Nanobody mutations at the surface of a lipoate--protein ligase

The target is lipoate--protein ligase from unclassified Candidatus Bathyarchaeota, possibly a single domain of it: MIGTSELKAQGGKLIRVECDVHERSNVVMRLIITGDFFLHPEEAIEELEGSLLMLRAEPEILTSHIQSFFAKEYTLVGAKPEDFVNAILNAISDAKAGKQ

The starting nanobody, numbered sequentially along its chain, is: QVQLVESGGGLVQAGDSLRLSCAASGRISSSYPAGWFRQALGKEREFVAVISGDGDDTYYTDSVKGRFTISRDNAKNTVYLQMNSLKPEDTAVYYCARASRLLGGRALRPEEYDYWGQGTQVTVSS

Computed backbone of the complex, before any changes:
């Protein structure tokens, strides 16, 4: 199940998420985050994306992992950690809504 | 076809300033990030500075922070790099790069950029 979201961060930049949620297992199979923000160190975005793979696509589970990622040291320009939570959960919700 | 042309390079003394320009010809959206990269002799191309599509957000490699300023003029489809307090270690070929999509946390990676200039040499003598 494919889902997408676009969220314009308050006072910030666009965050775009595309995800693929496996219907039967309800796990995140793929997640790509793009947008008009900067994130350092260079590998951080793939670490965030990778940390969510194979998790059950449930709001509480995903929120906890995203918060744990952003508890680490990083430099984020143009967005806040909560913007990523909202954008990712919106994409998950979109994927499940398309299943109807 | 999009073409990027850098200008403003040259030979200068340590402590001098230079301003690089990167003009785009052809149709390229101003909604996407642009960056400056450099390659010193015998080294890989490295990130210098990046600017968001609207010009409001920037990020710099540590070695140039406070000395270099990236900017853009979207009406002229041009990206700039103001280089102050130049050091011999800044000697390199400087390349501008433009994306055709949003890069997010991948904007520091040269392989993510779609369009490149031919480069302009900056040489800083001591």
């Amino acid at each position: 199940m494919i889902g997408t979201s676009e969220l314009k961060a308050q006072g910030g930049k666009l965050i775009r998420v595309e995800c693929d949620v496996h219907e039967r297992s309800n796990v995140v199979m793929r997640l790509i985050i793009t947008g008009d923000f900067f994130l350092h160190p260079e590998e951080a975005i793939e670490e965030l994306e990778g940390s969510l793979l194979m998790l059950r696509a449930e709001p509480e589970i995903l929120t906890s992992h995203i918060q744990s990622f952003f508890a680490k040291e990083y430099t984020l320009v143009g967005a806040k950690p909560e913007d990523f939570v909202n954008a990712i959960l919106n994409a998950i919700s979109d994927a499940k809504a398309g299943k109807q | 076809q999009v073409q990027l042309v850098e200008s403003g390079g040259g030979l200068v003394q340590a402590g001098d300033s230079l301003r690089l320009s990167c003009a785009a010809s052809g149709r390229i959206s101003s909604s996407y990030p642009a960056g400056w990269f450099r390659q010193a002799l015998g080294k890989e191309r490295e990130f210098v500075a990046v600017i968001s599509g609207d010009g409001d957000d920037t990020y710099y490699t540590d070695s140039v922070k406070g000395r270099f300023t990236i900017s853009r003029d979207n009406a002229k489809n041009t990206v700039y790099l103001q280089m102050n307090s130049l050091k011999p270690e800044d000697t390199a070929v400087y390349y501008c790069a433009r994306a055709s999509r949003l890069l997010g946390g991948r904007a520091l990676r040269p392989e993510e950029y779609d369009y490149w200039g031919q480069g302009t040499q900056v040489t800083v003598s001591s």

All structures and binding outcomes here come from prediction, and none has been measured.

The first design carries Leu102→Val in CDR3 and ranks far lower than the starting nanobody. Leucine rests against the target's Leu14, Gly35 and Asp36, whereas the valine variant cannot be placed on the target with confidence. Valine is also hydrophobic, but it is shorter and branches next to the backbone, so it probably cannot reach the same surface.

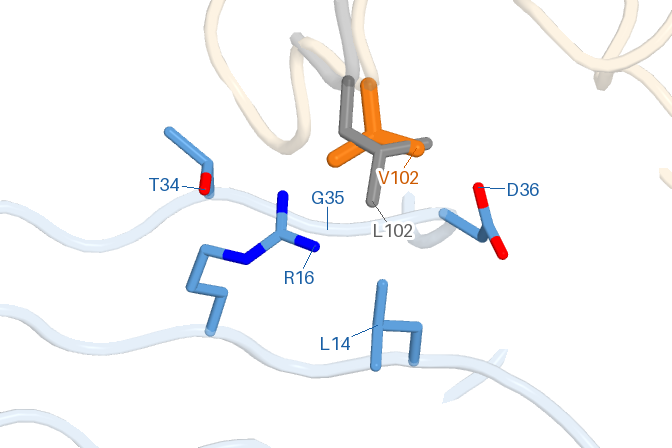
Leu102→Val is shown near target Leu14, Gly35 and Asp36, with the old side chain gray, the new one orange and the target's residues blue. Dashes in these pictures mark polar contacts in a single prediction; a bond that most other predictions lack is treated as absent in the text.

Gly104→Ser, also in CDR3, is predicted to diminish binding greatly relative to the start. The glycine makes a backbone-to-backbone hydrogen bond with target Gly35, and with serine no reliable complex emerges. Such a bond brings two main chains close together, which may leave no room for even a small side chain.

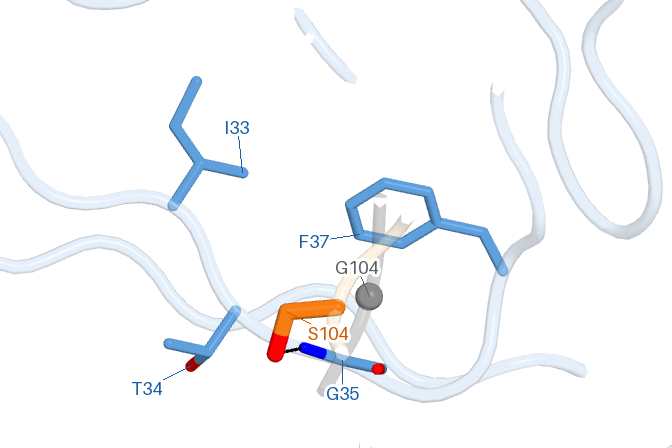
Gly104→Ser is shown with target Ile33, Thr34, Gly35 and Phe37.

With Ala107→Trp, the design ranks lower than the start. This CDR3 alanine lays its methyl group against target Phe38, while the tryptophan variant has an uncertain placement. Aromatic rings often pair well, but an indole is likely too bulky for the space beside this phenylalanine.

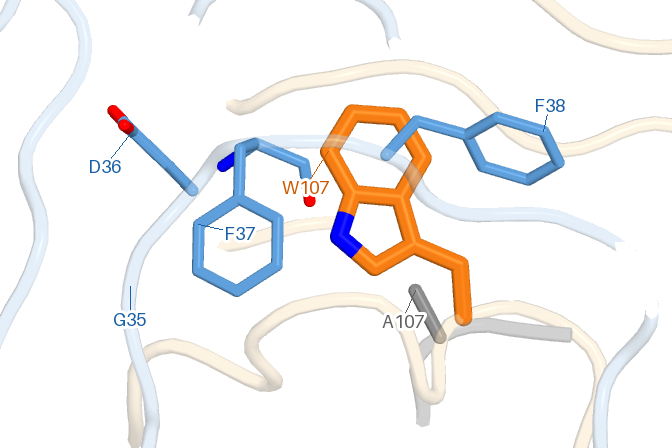
Ala107→Trp is shown beside the target stretch from Gly35 to Phe38.

Gly105→Tyr ranks far lower than the starting nanobody. The glycine, in CDR3, only grazes target Phe37, Leu39, Glu42 and Ile45, and tyrosine leaves the prediction without a dependable binding mode. Light contact need not mean spare room: a glycine may touch so little simply because it has no side chain.

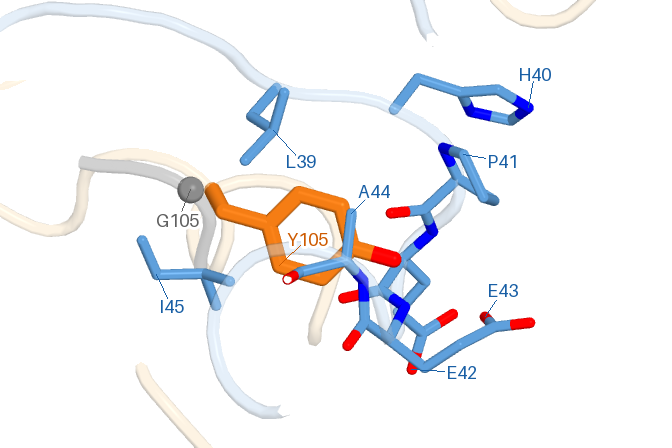
Gly105→Tyr, laid onto the earlier design's pose, is shown with target Leu39 through Ile45.

In CDR2, Ser52→Leu gives a large drop in predicted binding from the start. Serine sits at the edge of contact with target Lys13, Asp36 and Phe38, and the leucine variant finds no convincing position. A larger, nonpolar side chain may crowd this partly charged spot.

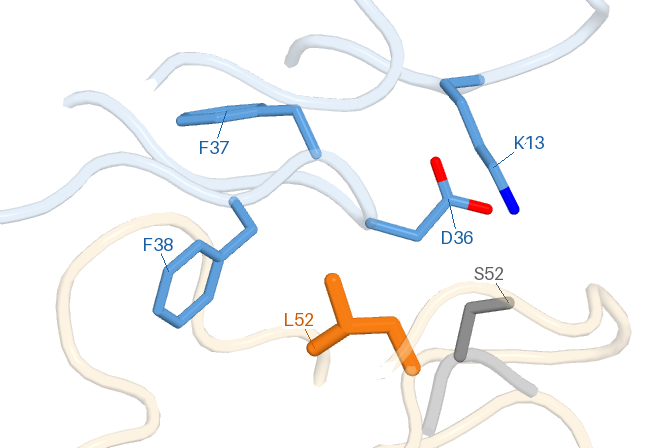
Ser52→Leu is shown with target Lys13, Asp36, Phe37 and Phe38.

Gly104→Val returns to CDR3 and ranks far lower than the start. As with serine, the complex becomes uncertain, and the backbone hydrogen bond to target Gly35 can no longer be assigned. Since a polar and a nonpolar replacement fare alike, the likely requirement is glycine's small size or its backbone freedom.

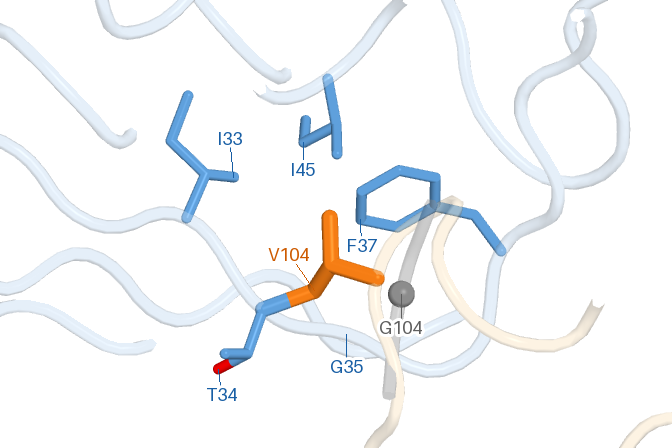
Gly104→Val is shown with target Ile33, Thr34, Gly35, Phe37 and Ile45.

Arg109→Tyr is predicted to diminish binding sharply compared with the start. This CDR3 arginine donates a hydrogen bond to the backbone of target Glu42 and forms a salt bridge with Glu46 on a target helix. The tyrosine variant yields no trustworthy complex, plausibly because a neutral ring cannot replace a flexible, positive side chain at an acidic patch.

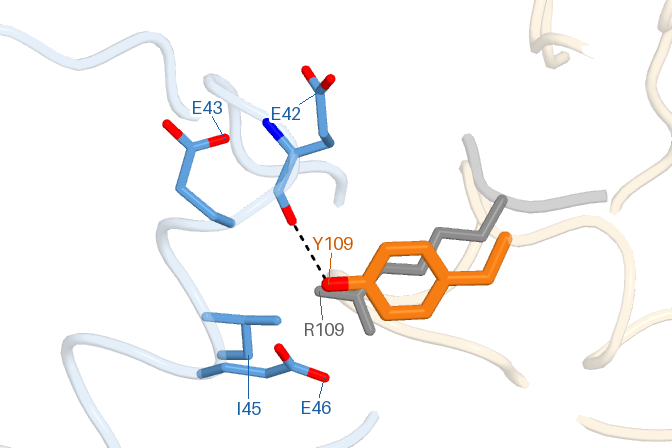
Arg109→Tyr is shown with target Glu42, Glu43, Ile45 and Glu46.

The next design, Leu108→Ser in CDR3, ranks higher than the start. Leucine only brushes target His40, and serine brushes His40 and Glu42. Elsewhere, the binder's Tyr59 loses its hydrogen bond to His40, so the contacts do not readily explain the gain. A small polar residue may simply suit this polar edge better than a leucine with little to cover. The mutation is carried forward, making this the best design so far.

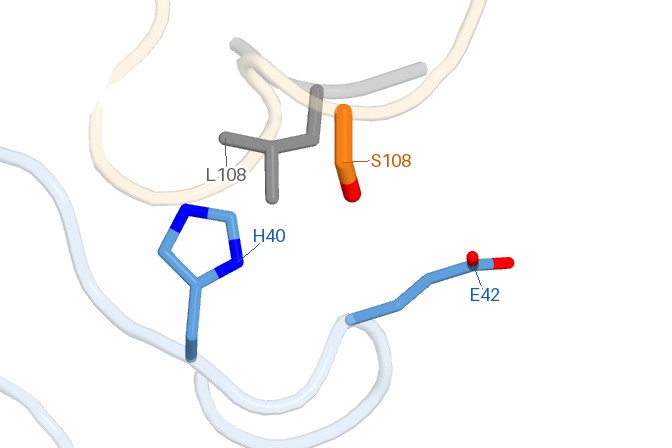
Leu108→Ser is shown with target His40 and Glu42.

Added to that design, Asp57→Lys in CDR2 ranks lower. Aspartate forms a salt bridge with target Lys13 and lies against Phe38 and Val77. Lysine keeps the nonpolar contacts but loses the bridge, and the binder's Asp56 pairs with Lys13 instead. Placing a positive charge near the target's lysine may cost more than this new pairing returns.

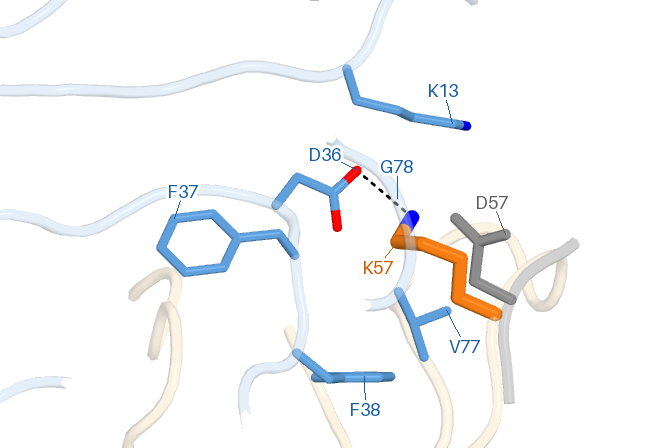
Asp57→Lys is shown with target Lys13, Asp36, Phe38 and Val77.

Thr58→Ile in CDR2 and Arg101→Glu in CDR3 come together, and the pair is predicted to boost binding over the best design so far. Residue 58 only skims target Phe38 and Val77, before and after, and residue 101 has no lasting target contact in either form. The contacts leave the gain unexplained, and neither mutation can be credited alone. Both are kept, joining Ser108.

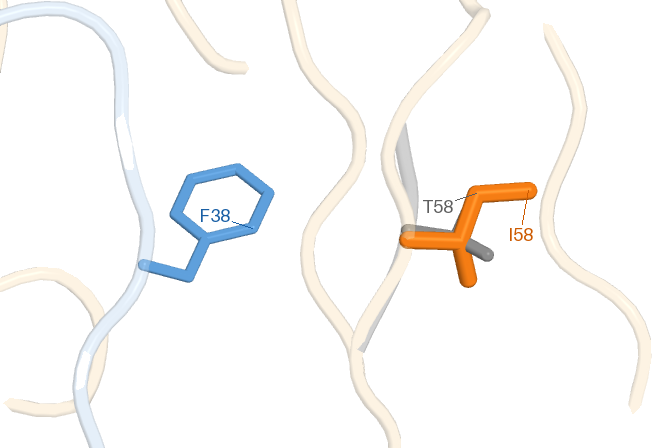
Thr58→Ile, one of the paired mutations, is shown near target Phe38.

Ala107→Asp ranks higher than the best design so far. Aspartate keeps alanine's contact with target Phe38 and extends to His40, with which it forms a hydrogen bond. The binder's framework residue Phe47 also comes to rest on His40. Set beside the tryptophan result, this suggests room for modest growth here, particularly with a group that can accept a hydrogen bond from histidine. Asp107 joins Ile58, Glu101 and Ser108 in the best design so far.

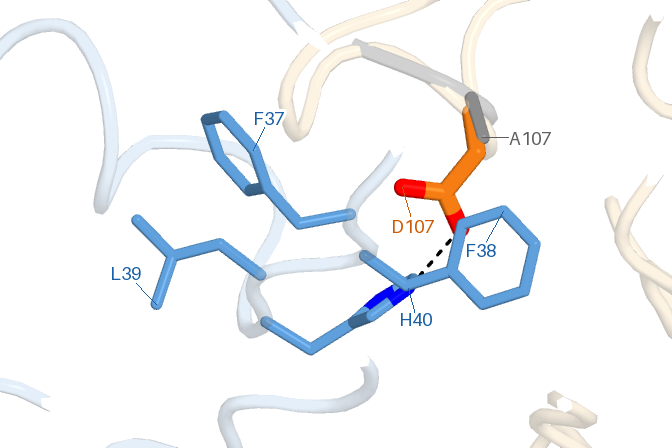
Ala107→Asp is shown with target Phe37, Phe38, Leu39 and His40.

On this background, Asp57→Thr ranks lower. Threonine still touches target Phe38 and Val77 but, being neutral, gives up the salt bridge with Lys13. The lost charge may contribute, as may the fit of a side chain that branches so near the backbone, and this comparison cannot separate the two.

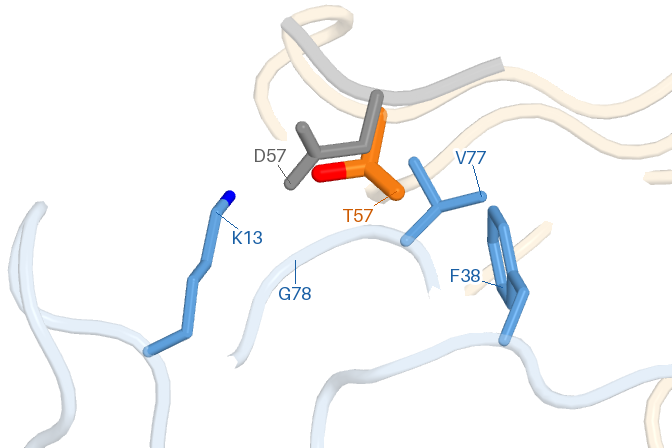
Asp57→Thr is shown with target Lys13, Phe38, Val77 and Gly78.

Ser52→Ile falls far below the best design so far in the ranking. The serine's faint contacts with target Lys13, Asp36 and Phe38 give way to a complex too uncertain to interpret. Isoleucine and leucine differ in branching yet share the outcome, which points to their size or nonpolar character as the cause.

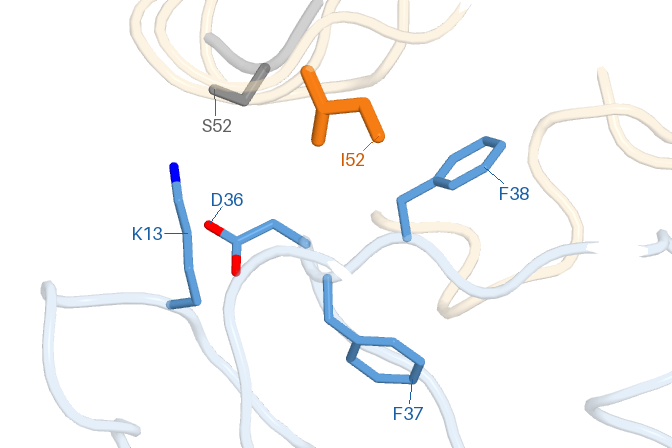
Ser52→Ile is shown with target Lys13, Asp36, Phe37 and Phe38.

Tyr59→Trp in CDR2 is predicted to diminish binding relative to the best design so far. Both rings lie against target His40 and Thr75, so the visible losses are elsewhere. The binder's Pro33, in CDR1, leaves Phe38, and its Phe47 and Asp107 no longer sit snugly against His40. The larger ring appears to keep its own contacts at the expense of its neighbours'.

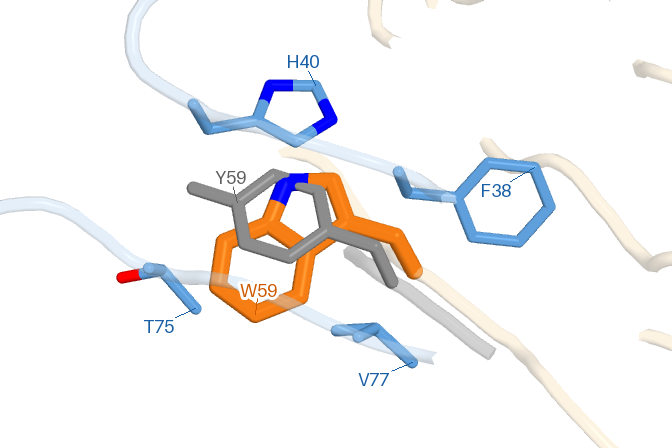
Tyr59→Trp is shown with target Phe38, His40, Thr75 and Val77.

Gly105→Ser ranks far lower than the best design so far, in which the glycine makes a backbone-to-backbone hydrogen bond with target Phe37. Serine loses that bond and presses against Leu39 and Ile45. The binder's Ser108 gains a hydrogen bond to Glu42, but its Pro33, Phe47 and Arg106 lose their packing with Phe38, His40 and Ile45, respectively. Its Asp54 also ends up near the like charge of target Asp36. Even a small side chain here seems to shift the whole interface.

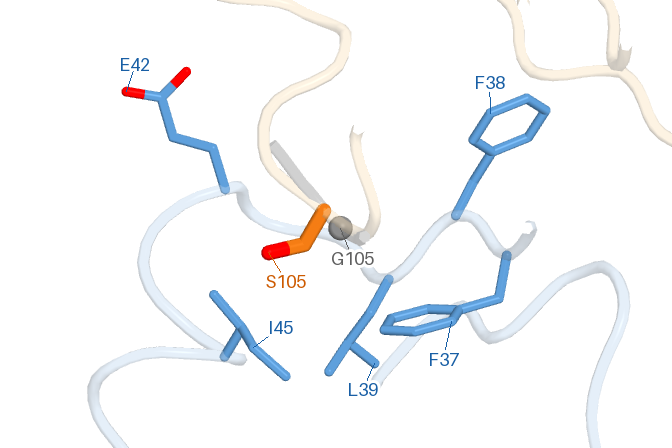
Gly105→Ser is shown with target Phe37, Phe38, Leu39, Glu42 and Ile45.

Val50→Trp, in CDR2, is predicted to diminish binding greatly against the best design so far. Valine touches target Phe38, and tryptophan reaches Phe37 as well. Around it, the binder's Pro33 and Asp57 come away from Phe38, Phe47 moves from His40 to Phe38, and Asp57 meets Gly78. Binder Asp54 again approaches the negative Asp36. The indole probably acts as a wedge, disturbing a fit that the compact valine allows.

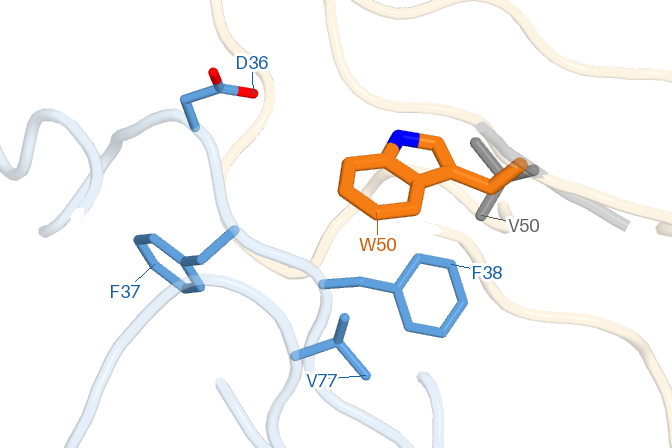
Val50→Trp is shown with target Asp36, Phe37, Phe38 and Val77.

With Gly105→Glu, the design ranks far lower than the best design so far. The glycine's backbone bond to target Phe37 cannot be traced, because the variant has no well-defined placement. Aromatic, small polar and acidic replacements have all ranked far lower here, so lack of space is a likelier explanation than any particular chemistry.

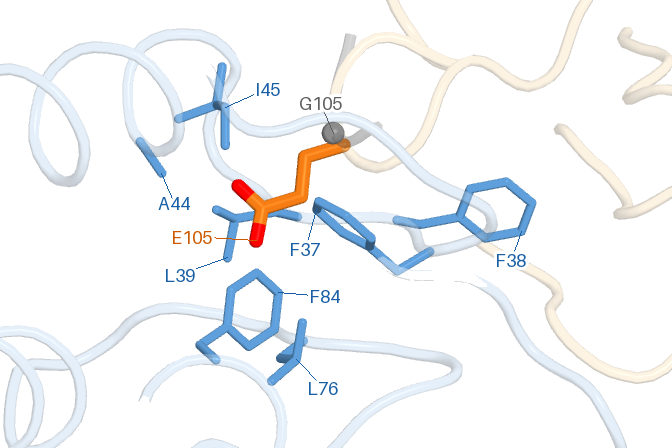
Gly105→Glu, laid onto the earlier design's pose, is shown with target residues including Phe37, Leu39, Ile45, Leu76 and Phe84.

Asp57→Ser ranks about level with the best design so far and is not carried forward. Serine retains contact with target Phe38 but loses both the Lys13 salt bridge and the contact with Val77. The bridge therefore looks dispensable, and its loss alone cannot account for the lysine and threonine results. Lysine's charge and threonine's branching may matter more, though the contacts do not settle this.

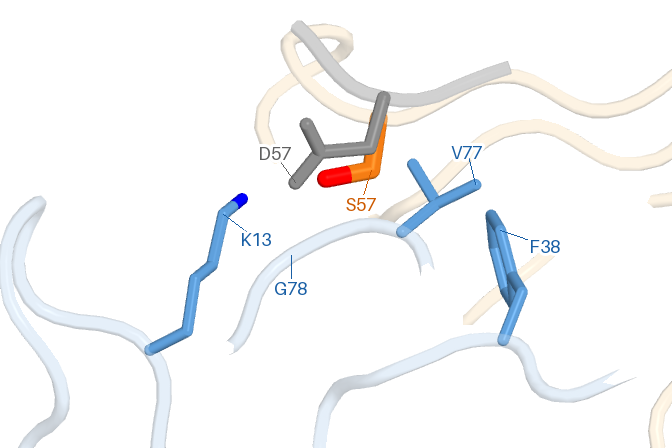
Asp57→Ser is shown with target Lys13, Phe38, Val77 and Gly78.

Asp57→Glu and Tyr59→Leu, made together in CDR2, rank far lower than the best design so far. The nanobody is modelled in a different pose. Residue 57 leaves target Lys13, Phe38 and Val77 for target Met54 and Leu55, while residue 59 leaves His40 and Thr75 and only grazes Met54. A longer acid, the loss of the aromatic ring, or both may unsettle the original arrangement.

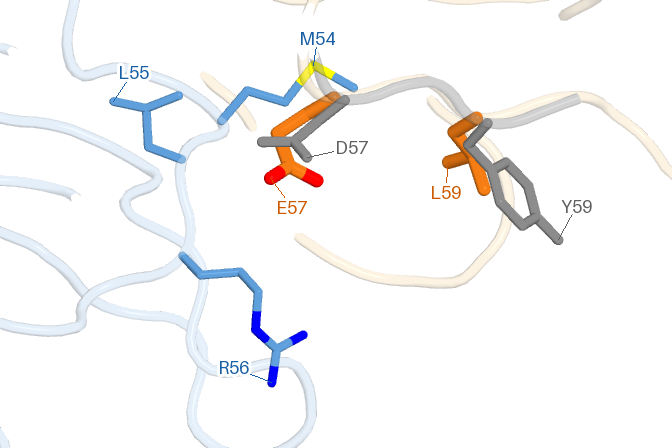
Asp57→Glu and Tyr59→Leu are shown near target Met54, Leu55 and Arg56, with the old binder laid onto the new pose.

The best design overall carries Thr58→Ile, Arg101→Glu, Ala107→Asp and Leu108→Ser. It ranks far higher than the start, and its interface is predicted with confidence. Its sequence is: QVQLVESGGGLVQAGDSLRLSCAASGRISSSYPAGWFRQALGKEREFVAVISGDGDDIYYTDSVKGRFTISRDNAKNTVYLQMNSLKPEDTAVYYCARASELLGGRDSRPEEYDYWGQGTQVTVSS

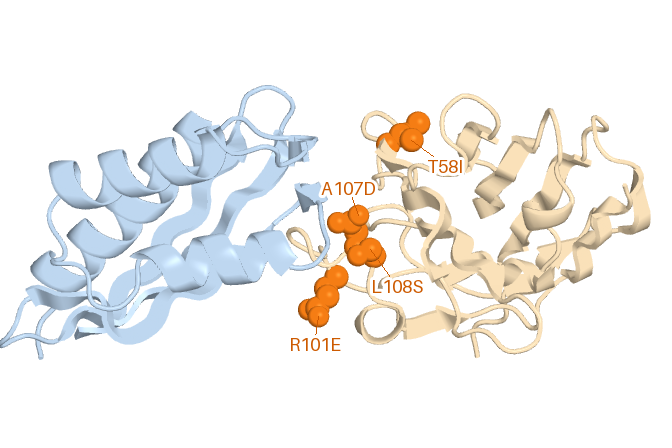
The final complex is shown with the target pale blue, the binder pale orange and the side chains that differ from the start as orange spheres.

The predictions favor a binder that fits closely around the target's Phe38 and His40. Binder Pro33, Val50, Asp57 and Asp107 surround Phe38, while Phe47, Tyr59 and Asp107 meet His40. The preferred side chains are a compact valine at 50, tyrosine at 59 and a short hydrogen-bond acceptor, aspartate, at 107. Tryptophan ranks lower at each of these positions.

Along the target's main chain, the predictions favor glycine at binder positions 104 and 105, for backbone hydrogen bonds to Gly35 and Phe37. They also favor leucine over the shorter valine at 102, against target Leu14, and a small serine at 52. Light contact at 52 or 105 is no invitation to add bulk.

The target's acidic side is matched by binder Arg109, which pairs with Glu42 and Glu46, and by Arg106, which pairs with Glu49, lies against Ile45 and bonds to the backbone of Ile33. Target Lys13 is met by binder Asp54 and Asp57. Neither Arg106 nor Asp54 is tested by mutation, and serine serves about as well as aspartate at 57, where lysine and threonine rank lower. At the margins, the predictions favor serine at 108 and the pairing of Ile58 with Glu101. Above all, they favor keeping the CDR3 glycines and Arg109 and avoiding large side chains around target Phe38.